Minibinder mutations against a Saprolegniaceae glutaredoxin

A tryptophan in a surface loop, followed directly by a proline, was the most distinctive residue of this site on a glutaredoxin from Saprolegniaceae. The binder was a helical protein of 94 residues, and each new design was made by mutating the best design so far. All structures and binding effects here were computed, and only experiments could confirm them.

Target sequence: MSVYQRIQREIDTHTVMLYIKGTREAPEAGFSSQVVAVFRTLDVDFGVANLLECAELRQAIKDFSNWPTIPQIFIRGKFLGGSDTLLEMYKSGELERILGLSP

Starting binder sequence: MSDEEALEEIRELLRERLQKLLEELFEKYKEYARSGDRPVSPEDLLDDPLQEVANAALREARRRGVRDKERFRRILHSGIEEAEDLFEELVEEQ

Predicted structure:
């Protein structure tokens, strides 16, 4: 079982899958906590992989998405972006629309 | 302005910002190493500043109307990966 097979399984089994530093309950302050706060504010279920636990996963997610920084957000198996893209979509209302949460 | 022109300007922006960032972070790393309180991994110093550089580059690509997002990603990824490698080399030579 490869780390890429792990990533594919995680993004396929969670509507929202987050690759962050820290846990769901205690994300690292900064960009990881901002990402978690968005989905908690929207009251959306989400998966978390804590990149502090596995250096191999931390590098692999960057190669998998072809995006060089943490955090990374996947929705419905597709790479959405990092923290800046997420916050932009949240502020515009687009995130709520793609998640089916607003009229 | 063409995507090629915009992407080349972004590549130069990245090079300049990353060079300055590595100099600043290497000085911080040396201060932490001398303090002896806690070891700090190179990754822990780099992640948030690199995210801020990536965010700035992304905003610049949007402002310039870059359409070839795949080429932008490759430029960003290559530049940041090179910077991480250089920082690790500097730290190992310490």
């Amino acid at each position: 079982m490869s780390v890429y097979q792990r990533i594919q399984r995680e993004i396929d089994t969670h509507t929202v899958m987050l690759y962050i530093k820290g846990t769901r309950e205690a994300p690292e302050a900064g960009f990881s906590s901002q990402v978690v706060a968005v989905f908690r504010t929207l009251d959306v279920d989400f998966g978390v992989a804590n990149l502090l636990e596995c250096a191999e996963l931390r590098q692999a997610i960057k190669d998998f998405s072809n995006w060089p920084t943490i955090p990374q957000i996947f929705i419905r198996g597709k790479f959405l972006g990092g923290s800046d893209t997420l916050l932009e979509m949240y502020k515009s209302g687009e995130l709520e629309r793609i998640l089916g949460l607003s009229p | 302005m063409s995507d090629e022109e915009a992407l080349e300007e972004i590549r130069e922006l990245l090079r300049e910002r990353l060079q300055k960032l590595l100099e600043e972070l290497f000085e911080k790393y040396k201060e932490y190493a001398r303090s002896g309180d806690r070891p700090v991994s190179p990754e822990d110093l780099l992640d948030d500043p690199l995210q801020e550089v990536a965010n700035a580059a992304l905003r610049e690509a949007r402002r310039r109307g870059v359409r070839d997002k795949e080429r932008f990603r490759r430029i960003l990824h290559s530049g940041i990966e090179e910077a991480e490698d250089l920082f690790e080399e500097l730290v190992e030579e310490q």

In the starting model, the binder's second helix ran past target K21, F31, T69 and D84. Its third helix covered the target loop that holds the tryptophan, W67, along with N66 and P68.

Adding E43A and E92R to the binder was predicted to leave binding about the same. Position 43, in the second helix, only grazed target R58 as either glutamate or alanine. Position 92, late in the third helix, had no lasting contact with the target with either charge. Neither mutation was kept.

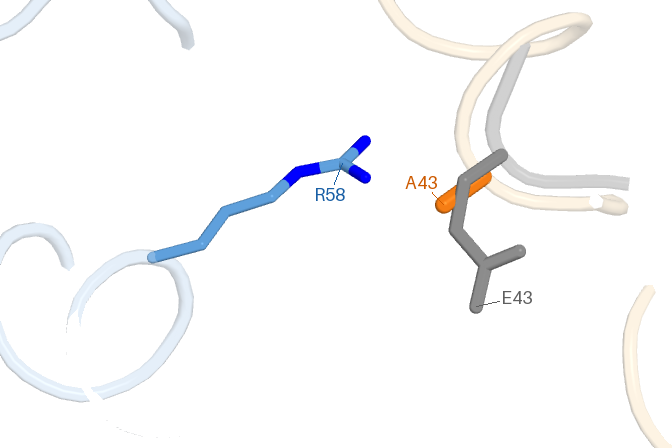
E43A near target R58, with the old side chain in gray, the new one in orange and target residues in blue. Each close-up shows one of several predicted models, with close polar atoms joined by dashes; a bond that most other predictions lack is treated as absent in the text.

The D47W and L76I pair seemed to hurt predicted binding. Binder D47 had formed salt bridges with target K21 and R58, while L76 had rested against W67 and P68. The mutant could not be placed reliably on the target, so its contacts were unknown. Losing an acid between basic side chains was a plausible cause, but this design could not separate the two mutations. Both were dropped.

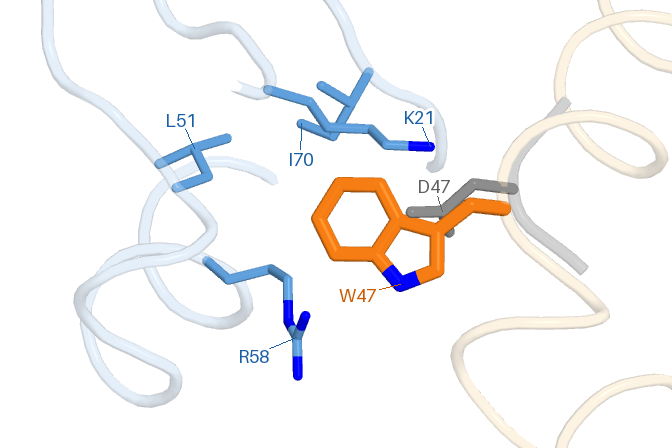
D47W with target K21, L51, R58 and I70.

The L58I variant was set against the best design so far, and its computed binding was inferior. Binder L58, in the second helix, had only skimmed target W67, D84 and T85, and the mutant gave no trustworthy model of the complex. Isoleucine branches closer to the backbone and may have fitted less well, though such faint contacts explained little. Leucine stayed.

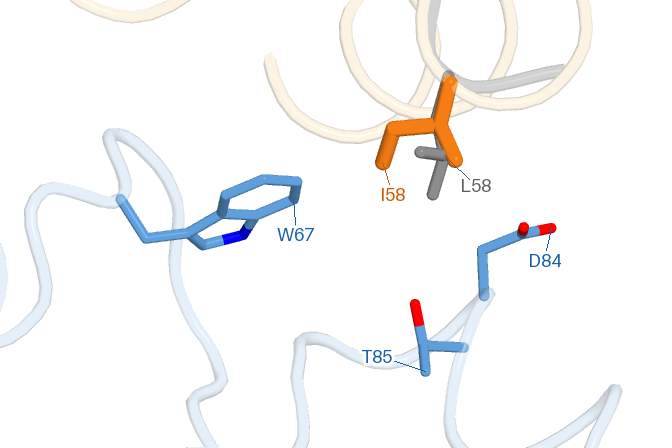
L58I with target W67, D84 and T85.

Against the target, the A54E variant was predicted to perform far worse than the best design so far. Binder A54 sat in the second helix, just within reach of target T69. With glutamate there, the binder's placement became uncertain. A long, charged side chain probably lacked room, or access to water, where a methyl group had fitted. Alanine was retained.

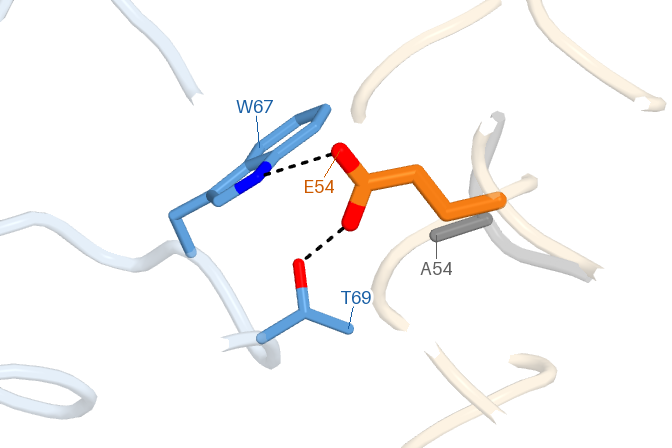
A54E with target W67 and T69.

The modeled complex suggested that L50F together with E81Q tightened binding. Binder position 50, in the second helix, brushed target T69 as either leucine or phenylalanine. In the third helix, E81 had lain close to the like charge of target D63, whereas neutral Q81 lightly touched Q59. Relief of that repulsion was a reasonable explanation, although neither mutation was tested alone. Both were carried forward in the new best design so far.

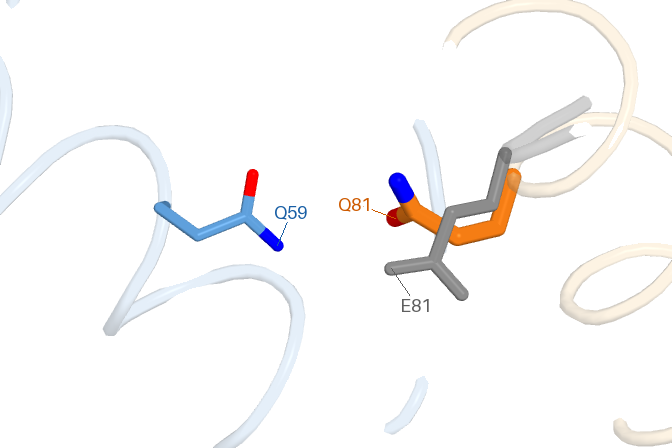
E81Q beside target Q59.

S41I was a loss for predicted binding. This binder residue lay in the loop before the second helix and made no persistent target contact as serine or isoleucine, so the contacts did not explain the result. Serine just ahead of a helix often caps it with a hydrogen bond, which isoleucine cannot do, and the cost may have arisen within the binder. S41 remained.

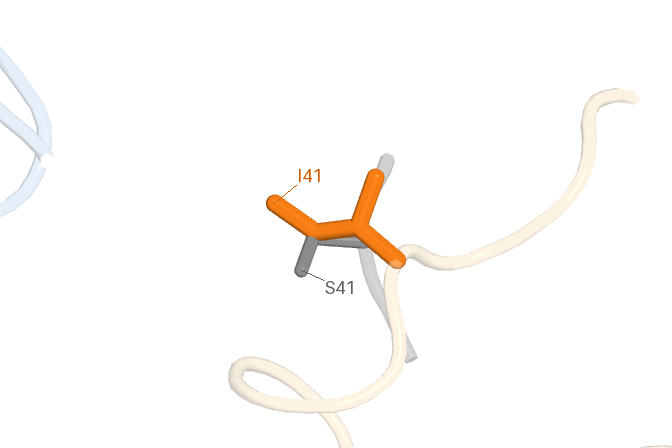
S41I, with no target residue close enough to be drawn.

Adding Q51E to the binder was expected to make binding much tighter. In the second helix, Q51 had lain against target F31 and T69 and hydrogen-bonded to T69 and S83. Glutamate kept these interactions, reached P71 and added a hydrogen bond to the backbone of S83. Nearby, binder N55 gained a hydrogen bond to S83, and R59 settled against D84. Target S83 lies at the start of a helix, where free backbone NH groups welcome a negative charge, which probably explained the advantage of a carboxylate over an amide. This became the best design so far.

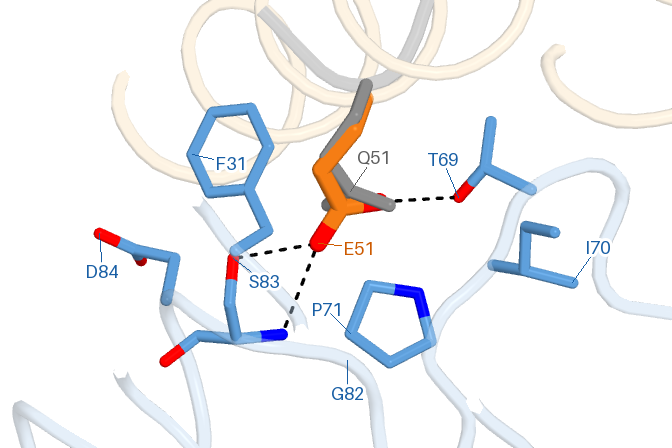
Q51E among target F31, T69, I70, P71, G82, S83 and D84.

The combined D44P and D48S change seemed to hurt badly in the predictions. Both positions were early in the binder's second helix. D44 had been at the fringe of target K21 and L52, and D48 had leaned on F31 while sitting near the like charge of E28. No dependable binding arrangement emerged for the mutant. Proline may have distorted the helix, or serine may have given up useful contact with F31, but the effects could not be separated. Both aspartates stayed.

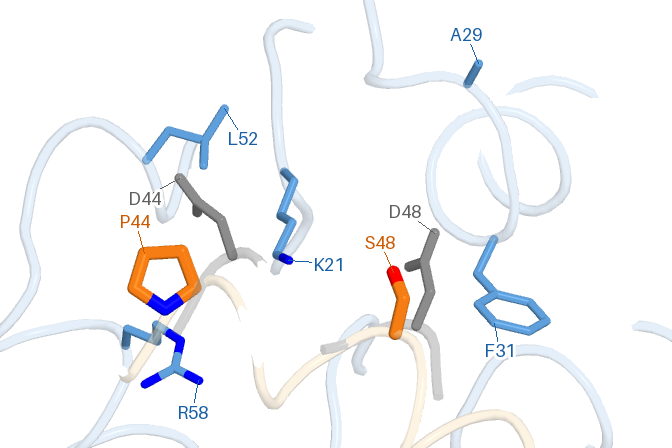
D44P and D48S with target K21, A29, F31, L52 and R58.

When the E52L variant was compared with the best design so far, its modeled binding was far inferior. Binder position 52 lay against target F31 both before and after. The differences appeared elsewhere along the second helix: D47 lost its salt bridge and packing with target K21, and E43 came away from R58. Binder D48 paired with K21 instead, and L58 met D84. Leucine might seem a natural partner for an aromatic ring, but it apparently shifted the helix into a poorer register with the target. E52 was kept.

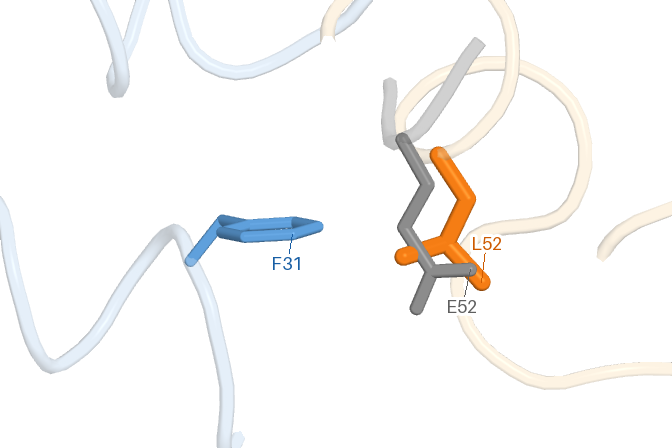
E52L beside target F31.

The D47V variant was computed to perform far worse against the target than the best design so far. Binder D47 had nestled against target K21 and I70 and formed salt bridges with K21 and R58. Valine held no consistent contact with the target at all. Along with the earlier design containing D47W, this suggested that the basic patch needed a negative charge and that a hydrophobic side chain could not stand in. The mutation was discarded.

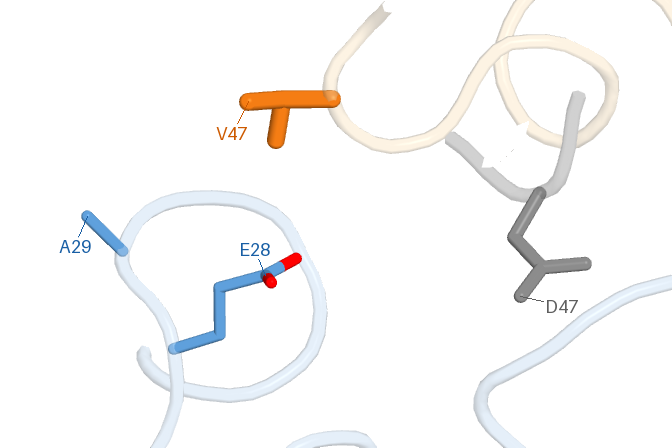
D47V with target E28 and A29, shown with the old binder laid onto the new pose.

Modeling suggested that L76V left binding essentially unchanged. In the binder's third helix, valine lay against target W67 and P68 just as leucine had, although binder H77 lost its packing with W67 and R59 its packing with D84. A smaller hydrophobic residue thus seemed adequate here, which also hinted that D47W had been the larger problem in its pairing with L76I. The best design so far kept L76.

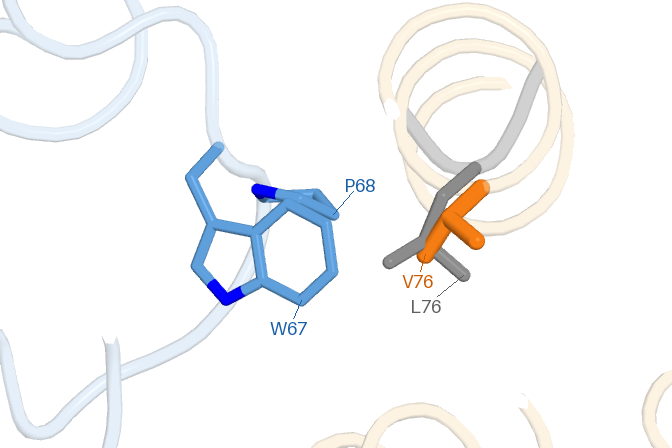
L76V against target W67 and P68.

F50E with I80V was a loss for computed binding. Binder F50 had just reached target T69, and glutamate came within range of R58 and K62 as well, but formed no salt bridge with either. In the third helix, I80 had covered target P68 and T69, while the shorter valine reached only P68. Either the unpaired charge or the reduced packing could have been responsible. Neither mutation was carried forward.

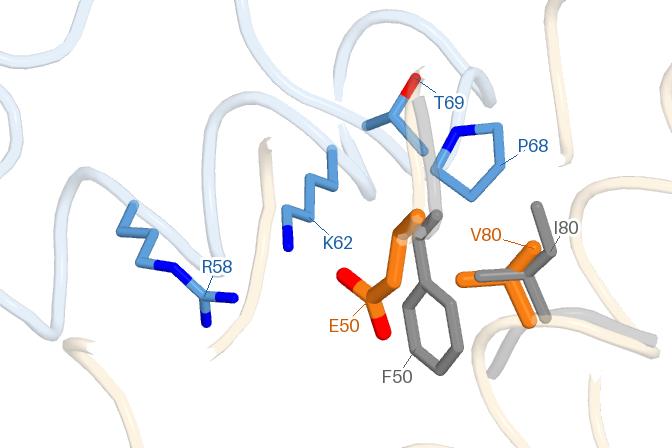
F50E and I80V with target R58, K62, P68 and T69.

Introducing L58F was predicted to make binding much weaker. Binder L58 had been in slight contact with target D84 and T85, and the phenylalanine ring pressed against W67 instead. Meanwhile, binder R62 lost its salt bridge with D84, and R73 lost its hydrogen bond to the backbone of S65. The bulkier ring may have pushed both helices away from their polar partners. Since isoleucine had also fared poorly, the position appeared to depend on leucine's particular shape, and L58 stayed.

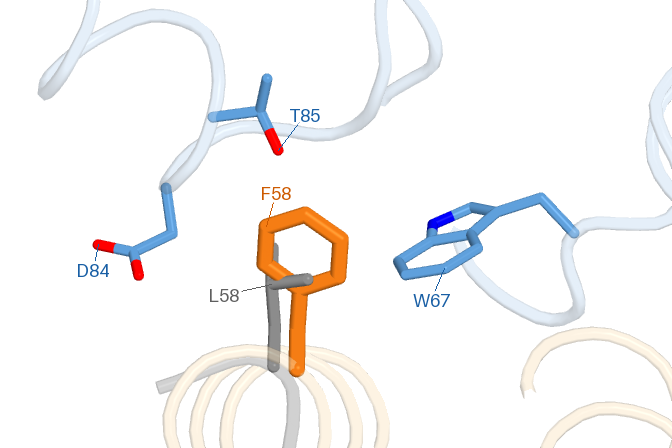
L58F with target W67, D84 and T85.

The Q81T change seemed to do little or nothing to predicted binding. Binder Q81 had only a glancing contact with target Q59, and threonine had no regular partner. Binder R59 also stopped packing against D84. The result fitted the idea that position 81 mainly needed to avoid a negative charge near target D63, with either neutral residue serving. Q81 was left in place.

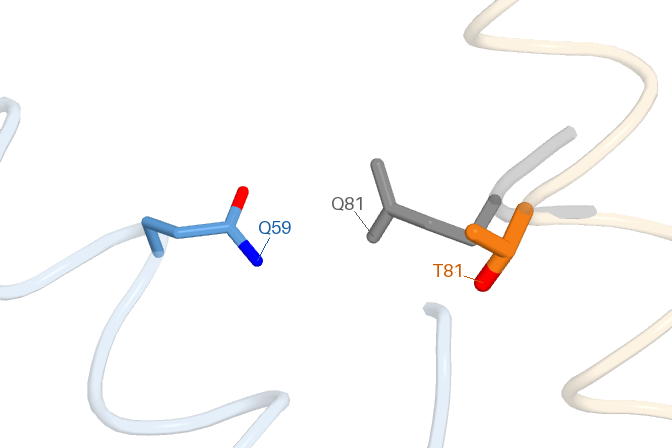
Q81T near target Q59.

The R73T variant was weighed against the best design so far, and its computed binding was about equal. In the third helix, R73 had stretched across target W67 and F79 and hydrogen-bonded to the backbone of S65. Threonine gave up S65 and F79 but stayed against W67 and picked up N66, while binder R59 again lost its packing with D84. The arginine's long reach appeared dispensable, or was offset by the new contact. With no gain from the mutation, R73 stayed.

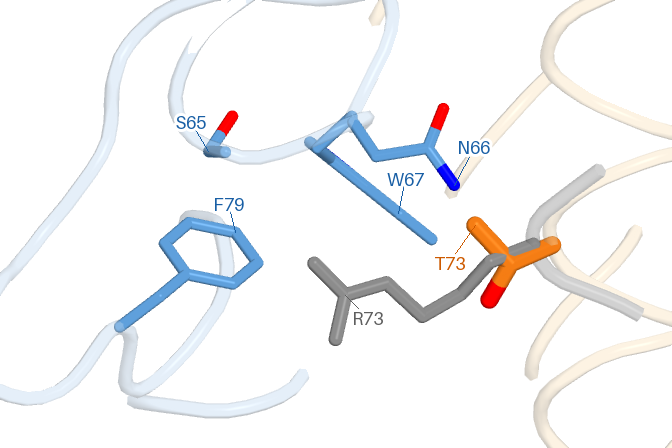
R73T with target S65, N66, W67 and F79.

Against the target, the H77Y variant was predicted to perform better than the best design so far. Binder H77, in the third helix, had lain along target N66, W67 and P68, with a hydrogen bond to N66. Tyrosine preserved that packing and hydrogen-bonded to D63 instead. Binder R73 gained a hydrogen bond to the backbone of N66, while R59 lost its packing with D84. The longer aromatic side chain probably helped by covering the loop while bringing a hydroxyl to the target's carboxylate. The mutation was kept.

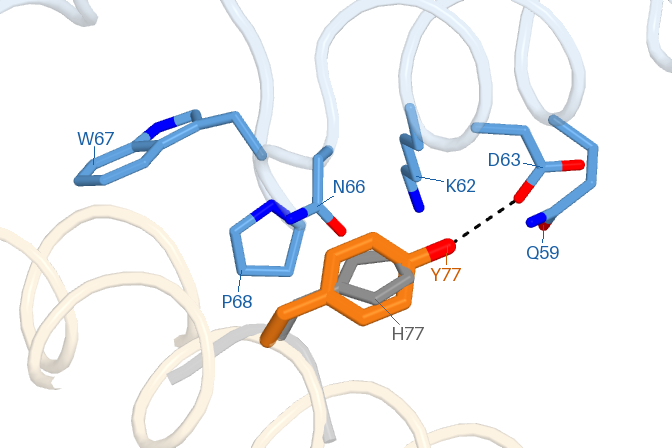
H77Y with target Q59, K62, D63, N66, W67 and P68.

That design was the best overall, carrying L50F, Q51E, H77Y and E81Q. Its interface was modeled with confidence, and its predicted binding was far better than that of the starting binder.

Final binder sequence: MSDEEALEEIRELLRERLQKLLEELFEKYKEYARSGDRPVSPEDLLDDPFEEVANAALREARRRGVRDKERFRRILYSGIQEAEDLFEELVEEQ

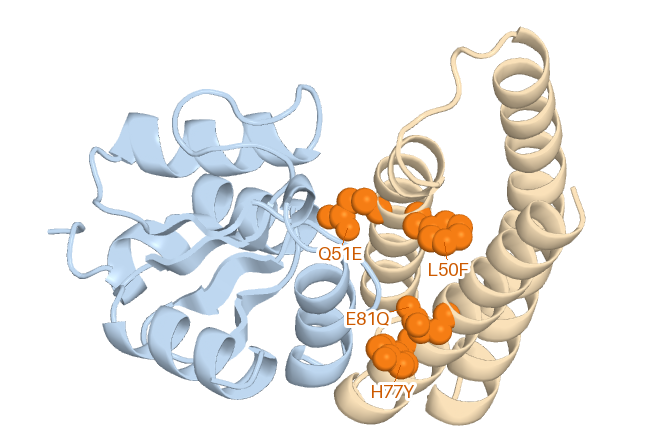
The whole final complex, with the target in pale blue, the binder in pale orange and side chains that differ from the start as orange spheres.

On the binder's second helix, the predictions favored two well-placed acids: aspartate at 47 for target K21 and R58, and glutamate at 51 for T69 and the side chain and backbone of S83. Around them, they preferred glutamate to leucine at 52, a small alanine at 54 and leucine at 58. Binder N55, R59 and R62 were never mutated, but supplied a hydrogen bond to target S83 and salt bridges to D84, much as binder E84 paired with target K62.

On the third helix, the models favored covering target W67 and P68, with leucine or valine at 76, tyrosine at 77 reaching to D63 and, less certainly, isoleucine at 80. Position 73 accepted arginine or threonine, and position 81 appeared to suit a neutral residue. The predictions argued against hydrophobic replacements at binder positions 41, 47 and 52, glutamate at 54, isoleucine or phenylalanine at 58, and the pairing of proline at 44 with serine at 48.